# Tuning an antibody Fv against a DUF1871 protein

The surface this Fv covers on its target, a DUF1871 domain-containing protein from Sphingomonadaceae, is built from two stretches of sequence. In one, a loop runs into a helix, presenting hydrophobic side chains near acidic ones. In the other, a helix ends in a glycine-leucine-proline loop.

Target sequence: MSSIADLQMIQIILHWAWDPIGVRGIEGASDEYDMYALQVLKLLETDAPTDEIANHLTAIVCDRIGLPSNPDRDSDVATMLSQLYAIGR

Starting design: VH: EVQLLESGGGLVQPGGSLRLSCAASGISLSDPGVMYWVRQAPGKGLEWIGSIILGKHPITYYADSAKGRFTISRDNSKNTLYLQMNSLRAEDTAVYYCARPVLGSGPSIGLWGQGTLVTVSS VL: DIQMTQSPSSLSASVGDRVTITCQASESIDSEYLAWYQQKPGKAPKLLIYRASSLQSGVPSRFSGSGSGTDFTLTISSLQPEDFATYYCQQLYYNGGIILTFGGGTKVEIK

In silico complex, binder last:
Amino acid sequence: MSSIADLQMIQIILHWAWDPIGVRGIEGASDEYDMYALQVLKLLETDAPTDEIANHLTAIVCDRIGLPSNPDRDSDVATMLSQLYAIGR
Amino acid sequence: EVQLLESGGGLVQPGGSLRLSCAASGISLSDPGVMYWVRQAPGKGLEWIGSIILGKHPITYYADSAKGRFTISRDNSKNTLYLQMNSLRAEDTAVYYCARPVLGSGPSIGLWGQGTLVTVSS
Amino acid sequence: DIQMTQSPSSLSASVGDRVTITCQASESIDSEYLAWYQQKPGKAPKLLIYRASSLQSGVPSRFSGSGSGTDFTLTISSLQPEDFATYYCQQLYYNGGIILTFGGGTKVEIK
Repeated sequence: MSSIADLQMIQIILHWAWDPIGVRGIEGASDEYDMYALQVLKLLETDAPTDEIANHLTAIVCDRIGLPSNPDRDSDVATMLSQLYAIGR
Repeated sequence: EVQLLESGGGLVQPGGSLRLSCAASGISLSDPGVMYWVRQAPGKGLEWIGSIILGKHPITYYADSAKGRFTISRDNSKNTLYLQMNSLRAEDTAVYYCARPVLGSGPSIGLWGQGTLVTVSS
Repeated sequence: DIQMTQSPSSLSASVGDRVTITCQASESIDSEYLAWYQQKPGKAPKLLIYRASSLQSGVPSRFSGSGSGTDFTLTISSLQPEDFATYYCQQLYYNGGIILTFGGGTKVEIK
């Protein structure tokens, strides 16, 4: 699967499954998290453990955005990303 | 170093309007991040006025006391957050702070501006 | 909406005293969302404690926070001259929006 397809999968998951801000369903807001997709792709390409991906998502929420953590959501999303990436190999 | 500086306070008559500014330095308001407006009437406690989650598509939330009268917005070219206040009342007299979380404060407010005084009086 | 009731509203204490300030939420809240602030006259508030018990960088270790559920406490183990101020608890509600609620404040005065 191409890196473009992998990136699009990540962008879709970040918008629909992760969505820490709550922009899901707002017209024109599907690109809100696209800026985070490249680093997630890098983690997947280097076979980062799922926990490392989850911690990265949590750091974005807490440290960049300044919202409360949701470790269960971030762990579920990281698992989803890892599993879907593996399928596309 | 991140700094916030409020301005635009002053004396205004009831029913009037005023726009407060919060100039940010050391961060870009075009990046995602939560910011707050909090006010304090003379001799009184702290009162949350509203929140904005900055990003490509900012989302705002307002206290009941502010809904319909106050609007939070951002100007990326000036790296400035605004509080537009309309239909002002005497009970809106307060020092107004802009505020935000910082690295190492979790979601709590680690950085406050110095405040700007709004006086609503005839 | 969650109400935060702070007590006492004021207290007088001497340098060296142990001071305890309480904050009660009208319903159970996540300790992750509870903070304490110090404010001196004419100044902006200053964060002391976040996540109910985590000490903010640069805050002296005589300050501590504890509690969970509805009951939270700020403790100053040995009051210093610079600690005479007003203290506020604050919770953050993150379900359906980002809403902050402050307690009414506790003024700590010199005896």

Binder residues carry a VH or VL label, and numbering runs sequentially along each chain rather than by an antibody scheme. All structures and binding effects here are computed, and nothing has been measured.

In the starting model, CDR-H2 covers the first stretch: VH I53 and VH I59 rest on target I21, while VH K56 and VH H57 bond with target D31 and E32. VH V34 makes a backbone hydrogen bond to target I65. CDR-H3 and the VL loops gather around the second stretch, notably target L67 and P68. Each mutant is compared with the baseline, meaning the best design so far.

## VH I53L

VH I53L, in CDR-H2, is predicted to impair binding, so the starting design stays the baseline. The isoleucine lies against target I21 and L67, bridging the two stretches. The mutant cannot be placed reliably on the target. Leucine has the same size and similar hydrophobicity, so the position of the branch probably matters.

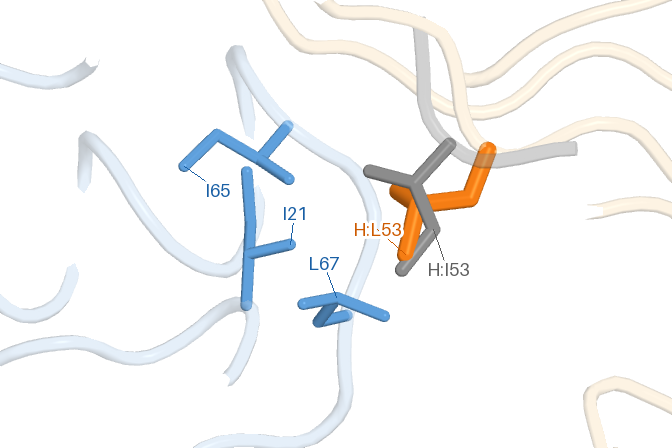
VH I53L beside target I21, I65 and L67, with the old side chain in gray, the new one in orange and target residues in blue. Only one of the repeated predictions is pictured each time, with dashes for its possible hydrogen bonds; the discussion ignores those that don't recur across predictions.

## VL I98L

VL I98L, in CDR-L3, gives a predicted gain and becomes the baseline. Both side chains contact target L67, so the contacts alone do not explain the difference. Leucine branches farther from the backbone and may fit this hydrophobic neighbor more comfortably.

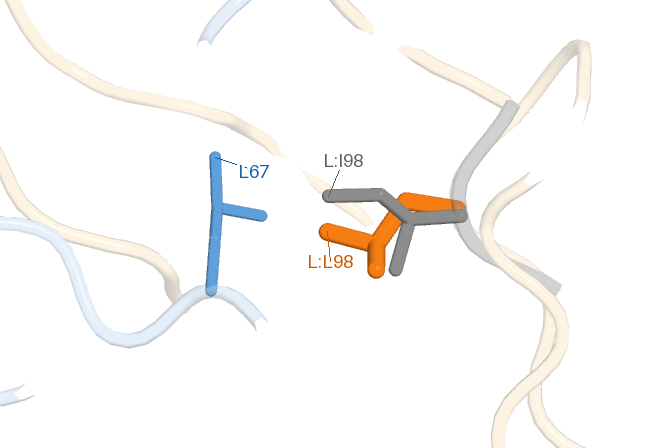
VL I98L next to target L67.

## VH G55D

Introducing VH G55D into CDR-H2 causes a large predicted loss, and the glycine stays. It only grazes target E32, and the aspartate mutant has no dependable bound model. Charge repulsion could contribute, but the loop may simply need glycine's small size or backbone freedom.

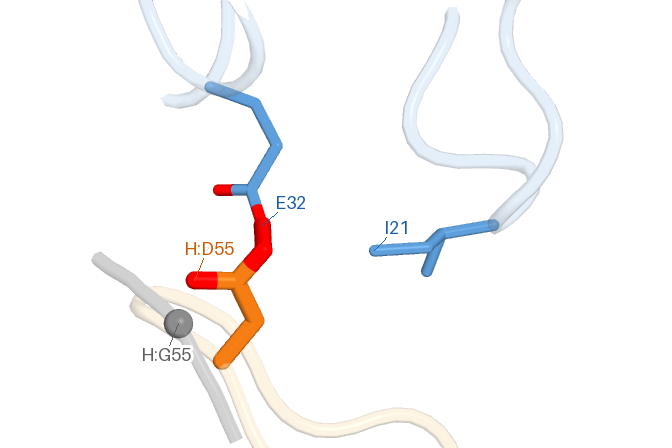
VH G55D with target I21 and E32.

## VL D30N and VL Y94R

Together, VL D30N and VL Y94R are predicted to improve binding, and both are carried forward. VL position 30, in CDR-L1, makes no lasting target contact with either residue. In CDR-L3, VL Y94 lies over target L67 and P68 and hydrogen-bonds to the backbone of target P20. Arginine keeps all of this and also bonds to the backbone of target I21.

That suits its chemistry, with a long stem for packing and a tip that donates hydrogen bonds to carbonyls. Still, neither replacement is tested alone, so the gain belongs to the pair.

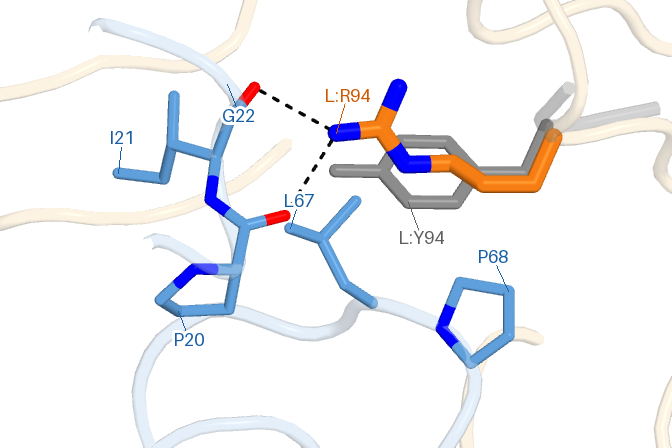
VL Y94R among target P20, I21, G22, L67 and P68.

## VL L92I

VL L92I leaves predicted binding essentially unchanged, and the baseline keeps leucine. Either side chain at this CDR-L3 position rests against target P68. A hydrogen bond appears between VL Y33 and the backbone of target S69, without a net benefit.

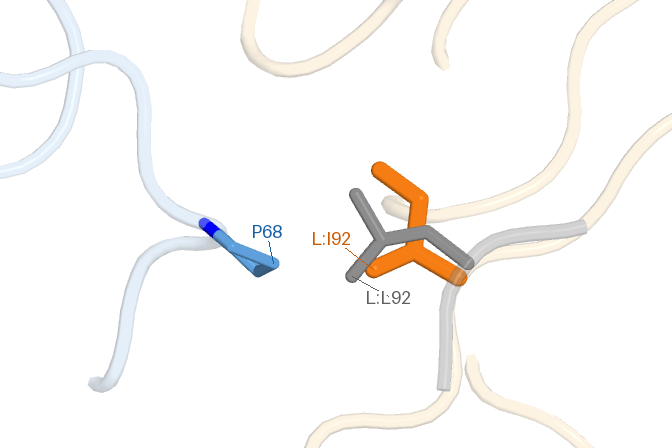
VL L92I beside target P68.

## VH G33Y, VL Y33L and VL L92I

The mutant combining VH G33Y, VL Y33L and VL L92I is inferior by the score and is set aside. VH G33, in CDR-H1, only brushes target R64 and I65. Tyrosine there makes backbone hydrogen bonds with both, leans on target I65 and hydrogen-bonds to target Y36. VH D31 also gains a salt bridge to target R64.

Meanwhile, VL L33 keeps the contact that tyrosine had with target P68, but VL I92 nearly loses its own. Looser packing there, or strain in CDR-H1, might outweigh the new bonds.

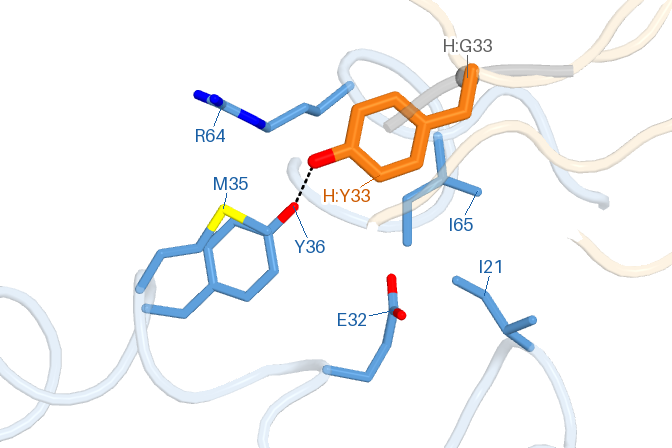
VH G33Y with nearby target residues, including Y36, R64 and I65.

## VH P32M, VH G33S and VH I53L

A large predicted loss follows from VH P32M, VH G33S and VH I53L, and none is kept. In the baseline, VH P32 touches target M35, VH G33 skims target R64 and I65, and VH I53 bridges target I21 and L67. The mutant yields no trustworthy complex to compare. VH I53L is already unfavorable alone, but the share of the CDR-H1 replacements is unknown.

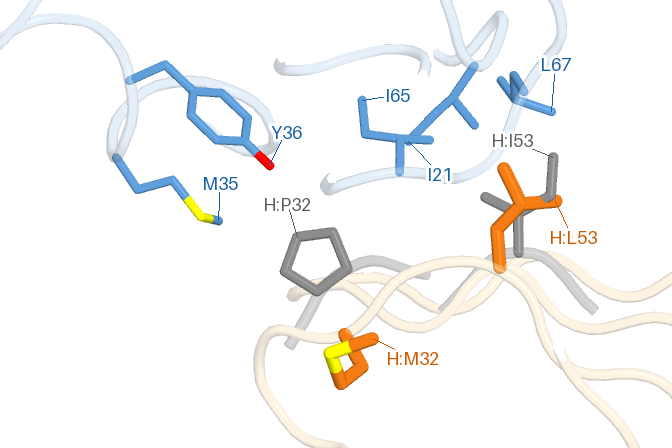
VH P32M and VH I53L with target I21, M35, Y36, I65 and L67.

## VH G33Y and VL R94I

Pairing VH G33Y with VL R94I is predicted to impair binding severely, so the baseline stands. Isoleucine has no side-chain donor: it retains contact with target P68, but gives up arginine's bonds to the backbone of target P20 and I21, along with its packing against target L67.

VH Y33 settles against target R64, which glycine hardly reaches, and VH P32 picks up target I21. However, VH H57 loses its hydrogen bond to target D31 and its packing against target E32, suggesting a disturbance across the interface.

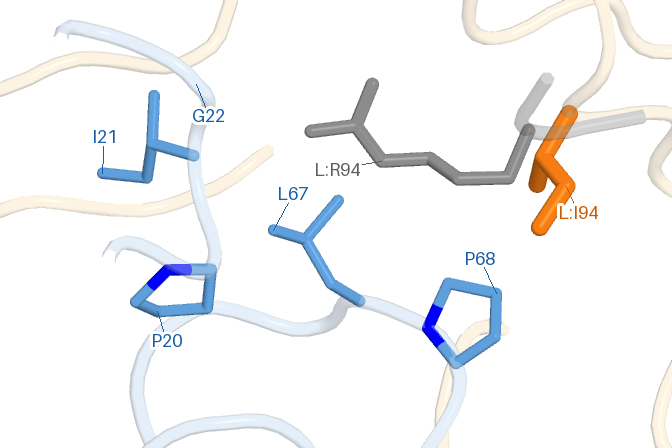
VL R94I with target P20, I21, G22, L67 and P68.

## VH P32Y, VL L92T and VL R94Y

With VH P32Y, VL L92T and VL R94Y, the mutant is far inferior by the score and is dropped. Where proline touches only target M35, VH Y32 also spreads over target I21, E32, Y36 and R64, hydrogen-bonding to target E32. The smaller VL T92 almost loses target P68, and VL Y94 lacks arginine's bond to target I21.

Elsewhere, VL Y33 bonds to the backbone of target S69 and VL L98 reaches target P68, but VH V34 stops packing against target I65 and VH P101 leaves target G66. The bulky ring may win its contacts at its neighbors' expense, though the three effects cannot be separated.

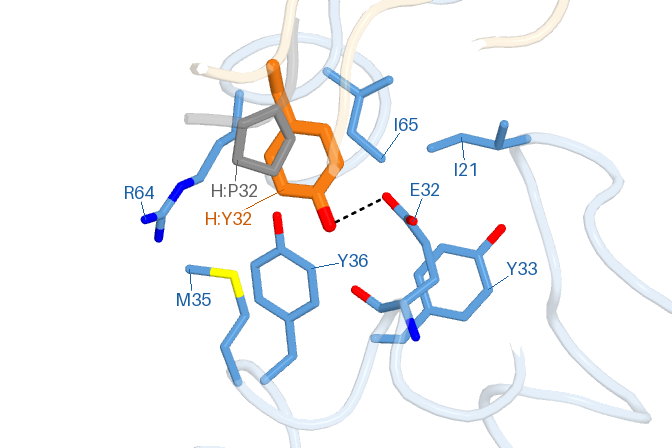
VH P32Y among target residues including I21, E32, M35, Y36 and R64.

## VH P32N, VH P107A and VL Y33E

The combination of VH P32N, VH P107A and VL Y33E is superior by the score and becomes the baseline. VH N32 trades proline's contact with target M35 for hydrogen bonds to target E32 and Y36, plus packing against target Y36 and I65. A compact amide that both donates and accepts hydrogen bonds plausibly suits this partly polar spot.

In CDR-H3, VH A107 touches target L67 as well as target P68, which proline already contacts. In CDR-L1, VL E33 stays against target P68, like the tyrosine before it. Any of the three could contribute.

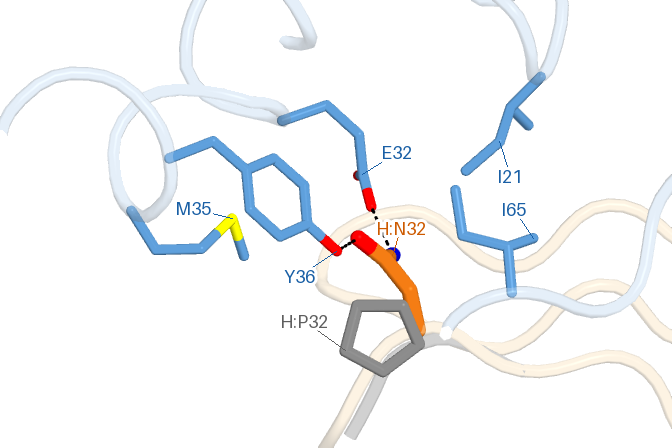
VH P32N with target I21, E32, M35, Y36 and I65.

## VH N32R

VH N32R brings a large predicted loss, so asparagine stays. Arginine lies against target M35 and R64, abandoning the hydrogen bonds to target E32 and Y36 and the packing against target Y36 and I65. VH V34 also shifts its packing from target I65 to G66. Despite the acid nearby, arginine seems too long to use asparagine's partners.

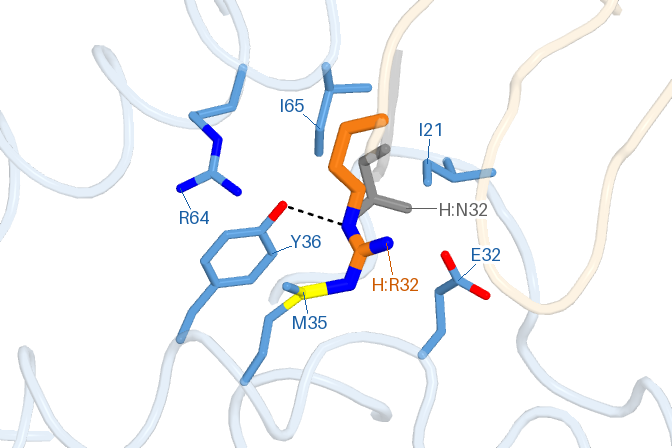
VH N32R with target residues including E32, M35, Y36, R64 and I65.

## VH I53G

VH I53G is predicted to impair binding greatly and is not adopted. It removes the side chain that rests on target I21, and no reliable bound arrangement emerges. Taken with the leucine result, this suggests the site needs both hydrophobic bulk and isoleucine's shape.

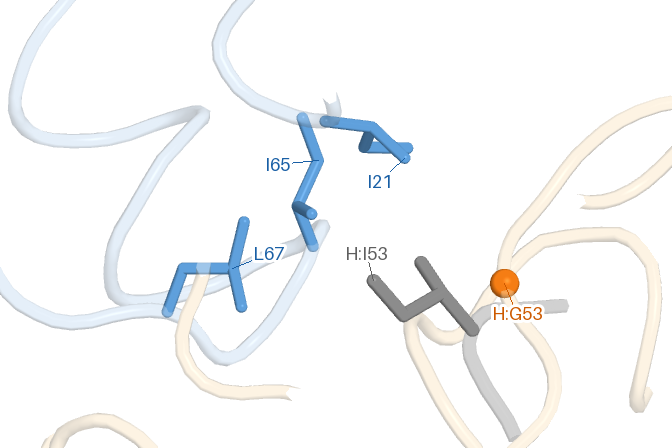
VH I53G beside target I21, I65 and L67.

## VH V34L, VL L92K and VL R94D

The mutant carrying VH V34L, VL L92K and VL R94D is far inferior by the score, leaving the baseline in place. Its position on the target is too uncertain to read contacts from.

In the baseline, VH V34 bonds to the backbone of target I65 and nestles against target I65 and L67, while VL L92 covers target P68. VL R94 links target L67 and P68 to the backbone of target P20 and I21. Crowding, charge against a nonpolar patch and lost hydrogen-bond donors are all possible causes.

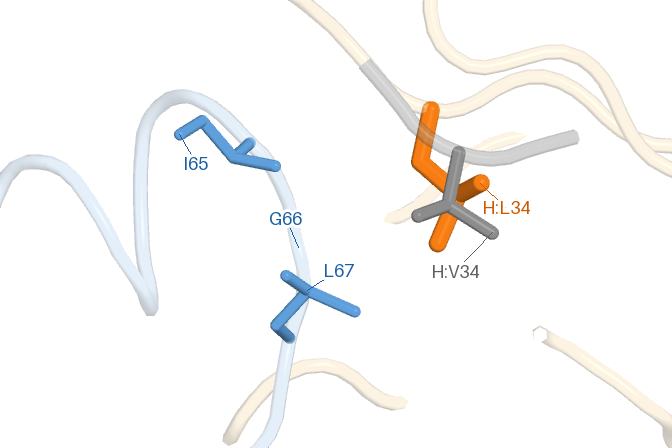
VH V34L with target I65, G66 and L67.

## VL L92I on the updated baseline

Here VL L92I gives a predicted loss, and leucine is retained. Isoleucine still contacts target P68, as leucine does, but VH N32 no longer packs against target Y36. The same replacement is neutral on the earlier baseline, so its effect appears to depend on the rest of the interface.

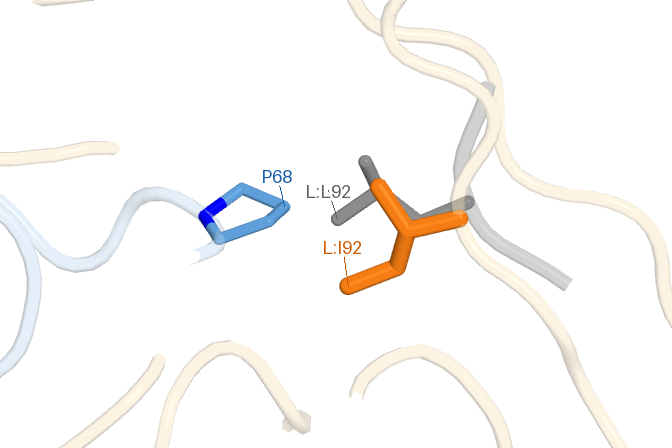
VL L92I next to target P68.

## VH G33Y

On its own, VH G33Y is predicted to impair binding and is not kept. Tyrosine turns glycine's faint contact with target R64 and I65 into firmer packing against target R64, which does not explain the loss. Glycine may allow a CDR-H1 shape that larger residues disfavor.

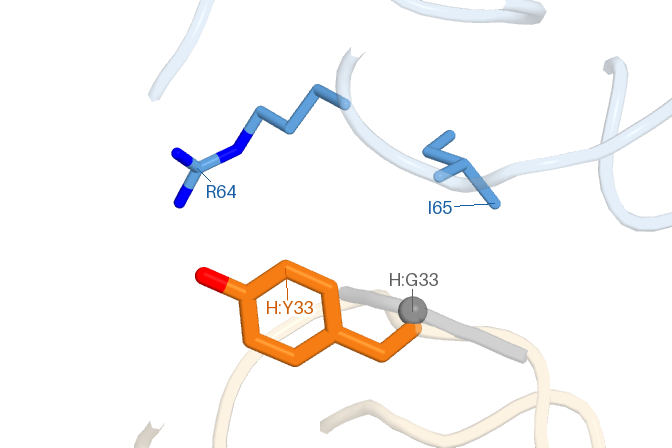
VH G33Y beside target R64 and I65.

## VH G55Y

VH G55Y produces a large predicted loss, and the baseline is unchanged. Glycine scarcely meets target E32, and the tyrosine mutant has no convincing docked model. Since a neutral ring fares poorly just as aspartate does, limited room or backbone geometry is a likelier common cause than charge.

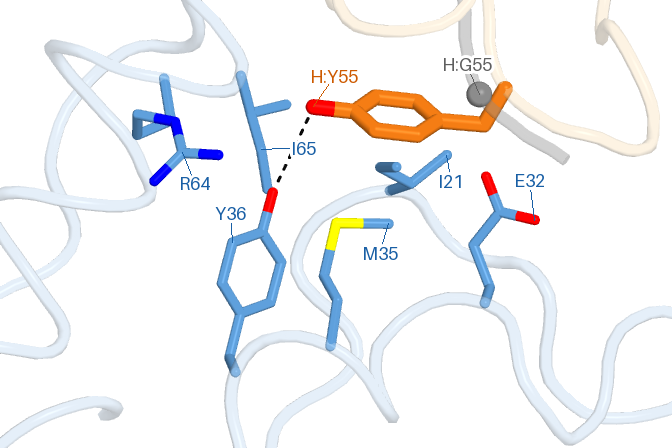
VH G55Y with target residues including I21, E32, M35 and Y36.

## The final design

The best design overall carries VH P32N, VH P107A, VL D30N, VL Y33E, VL Y94R and VL I98L. It shows a large predicted gain over the start, and its interface is modelled with confidence.

Final design: VH: EVQLLESGGGLVQPGGSLRLSCAASGISLSDNGVMYWVRQAPGKGLEWIGSIILGKHPITYYADSAKGRFTISRDNSKNTLYLQMNSLRAEDTAVYYCARPVLGSGASIGLWGQGTLVTVSS VL: DIQMTQSPSSLSASVGDRVTITCQASESINSEELAWYQQKPGKAPKLLIYRASSLQSGVPSRFSGSGSGTDFTLTISSLQPEDFATYYCQQLYRNGGLILTFGGGTKVEIK

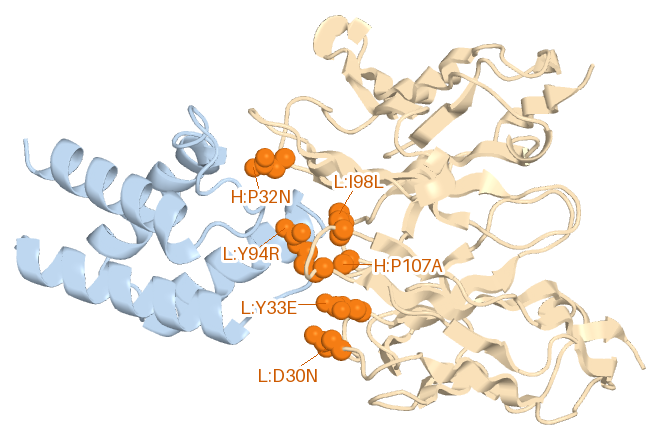
The whole final complex, with the target in pale blue, the binder in pale orange and side chains that differ from the start as orange spheres.

## What this target wants from a binder

The predictions favor closely fitted nonpolar contacts: VH I53 and VH I59 on target I21, VH V34 on target I65 and L67, and VH A107, VL L92 and VL L98 around target L67 and P68. Shape matters, with isoleucine preferred at VH 53 and leucine at VL 98.

Around these, they favor polar groups with suitable reach. VH K56 and VH H57, never replaced here, engage target D31 and E32. A compact amide at VH 32 meets target E32 and Y36, and arginine at VL 94 reaches the backbone of target P20 and I21, although both arrive alongside other replacements.

The predictions argue for keeping glycine at VH 33 and VH 55, and against long or bulky residues at VH 32 or removing the hydrogen-bond donors at VL 94. They also caution against adding contacts at the cost of the packing already in place.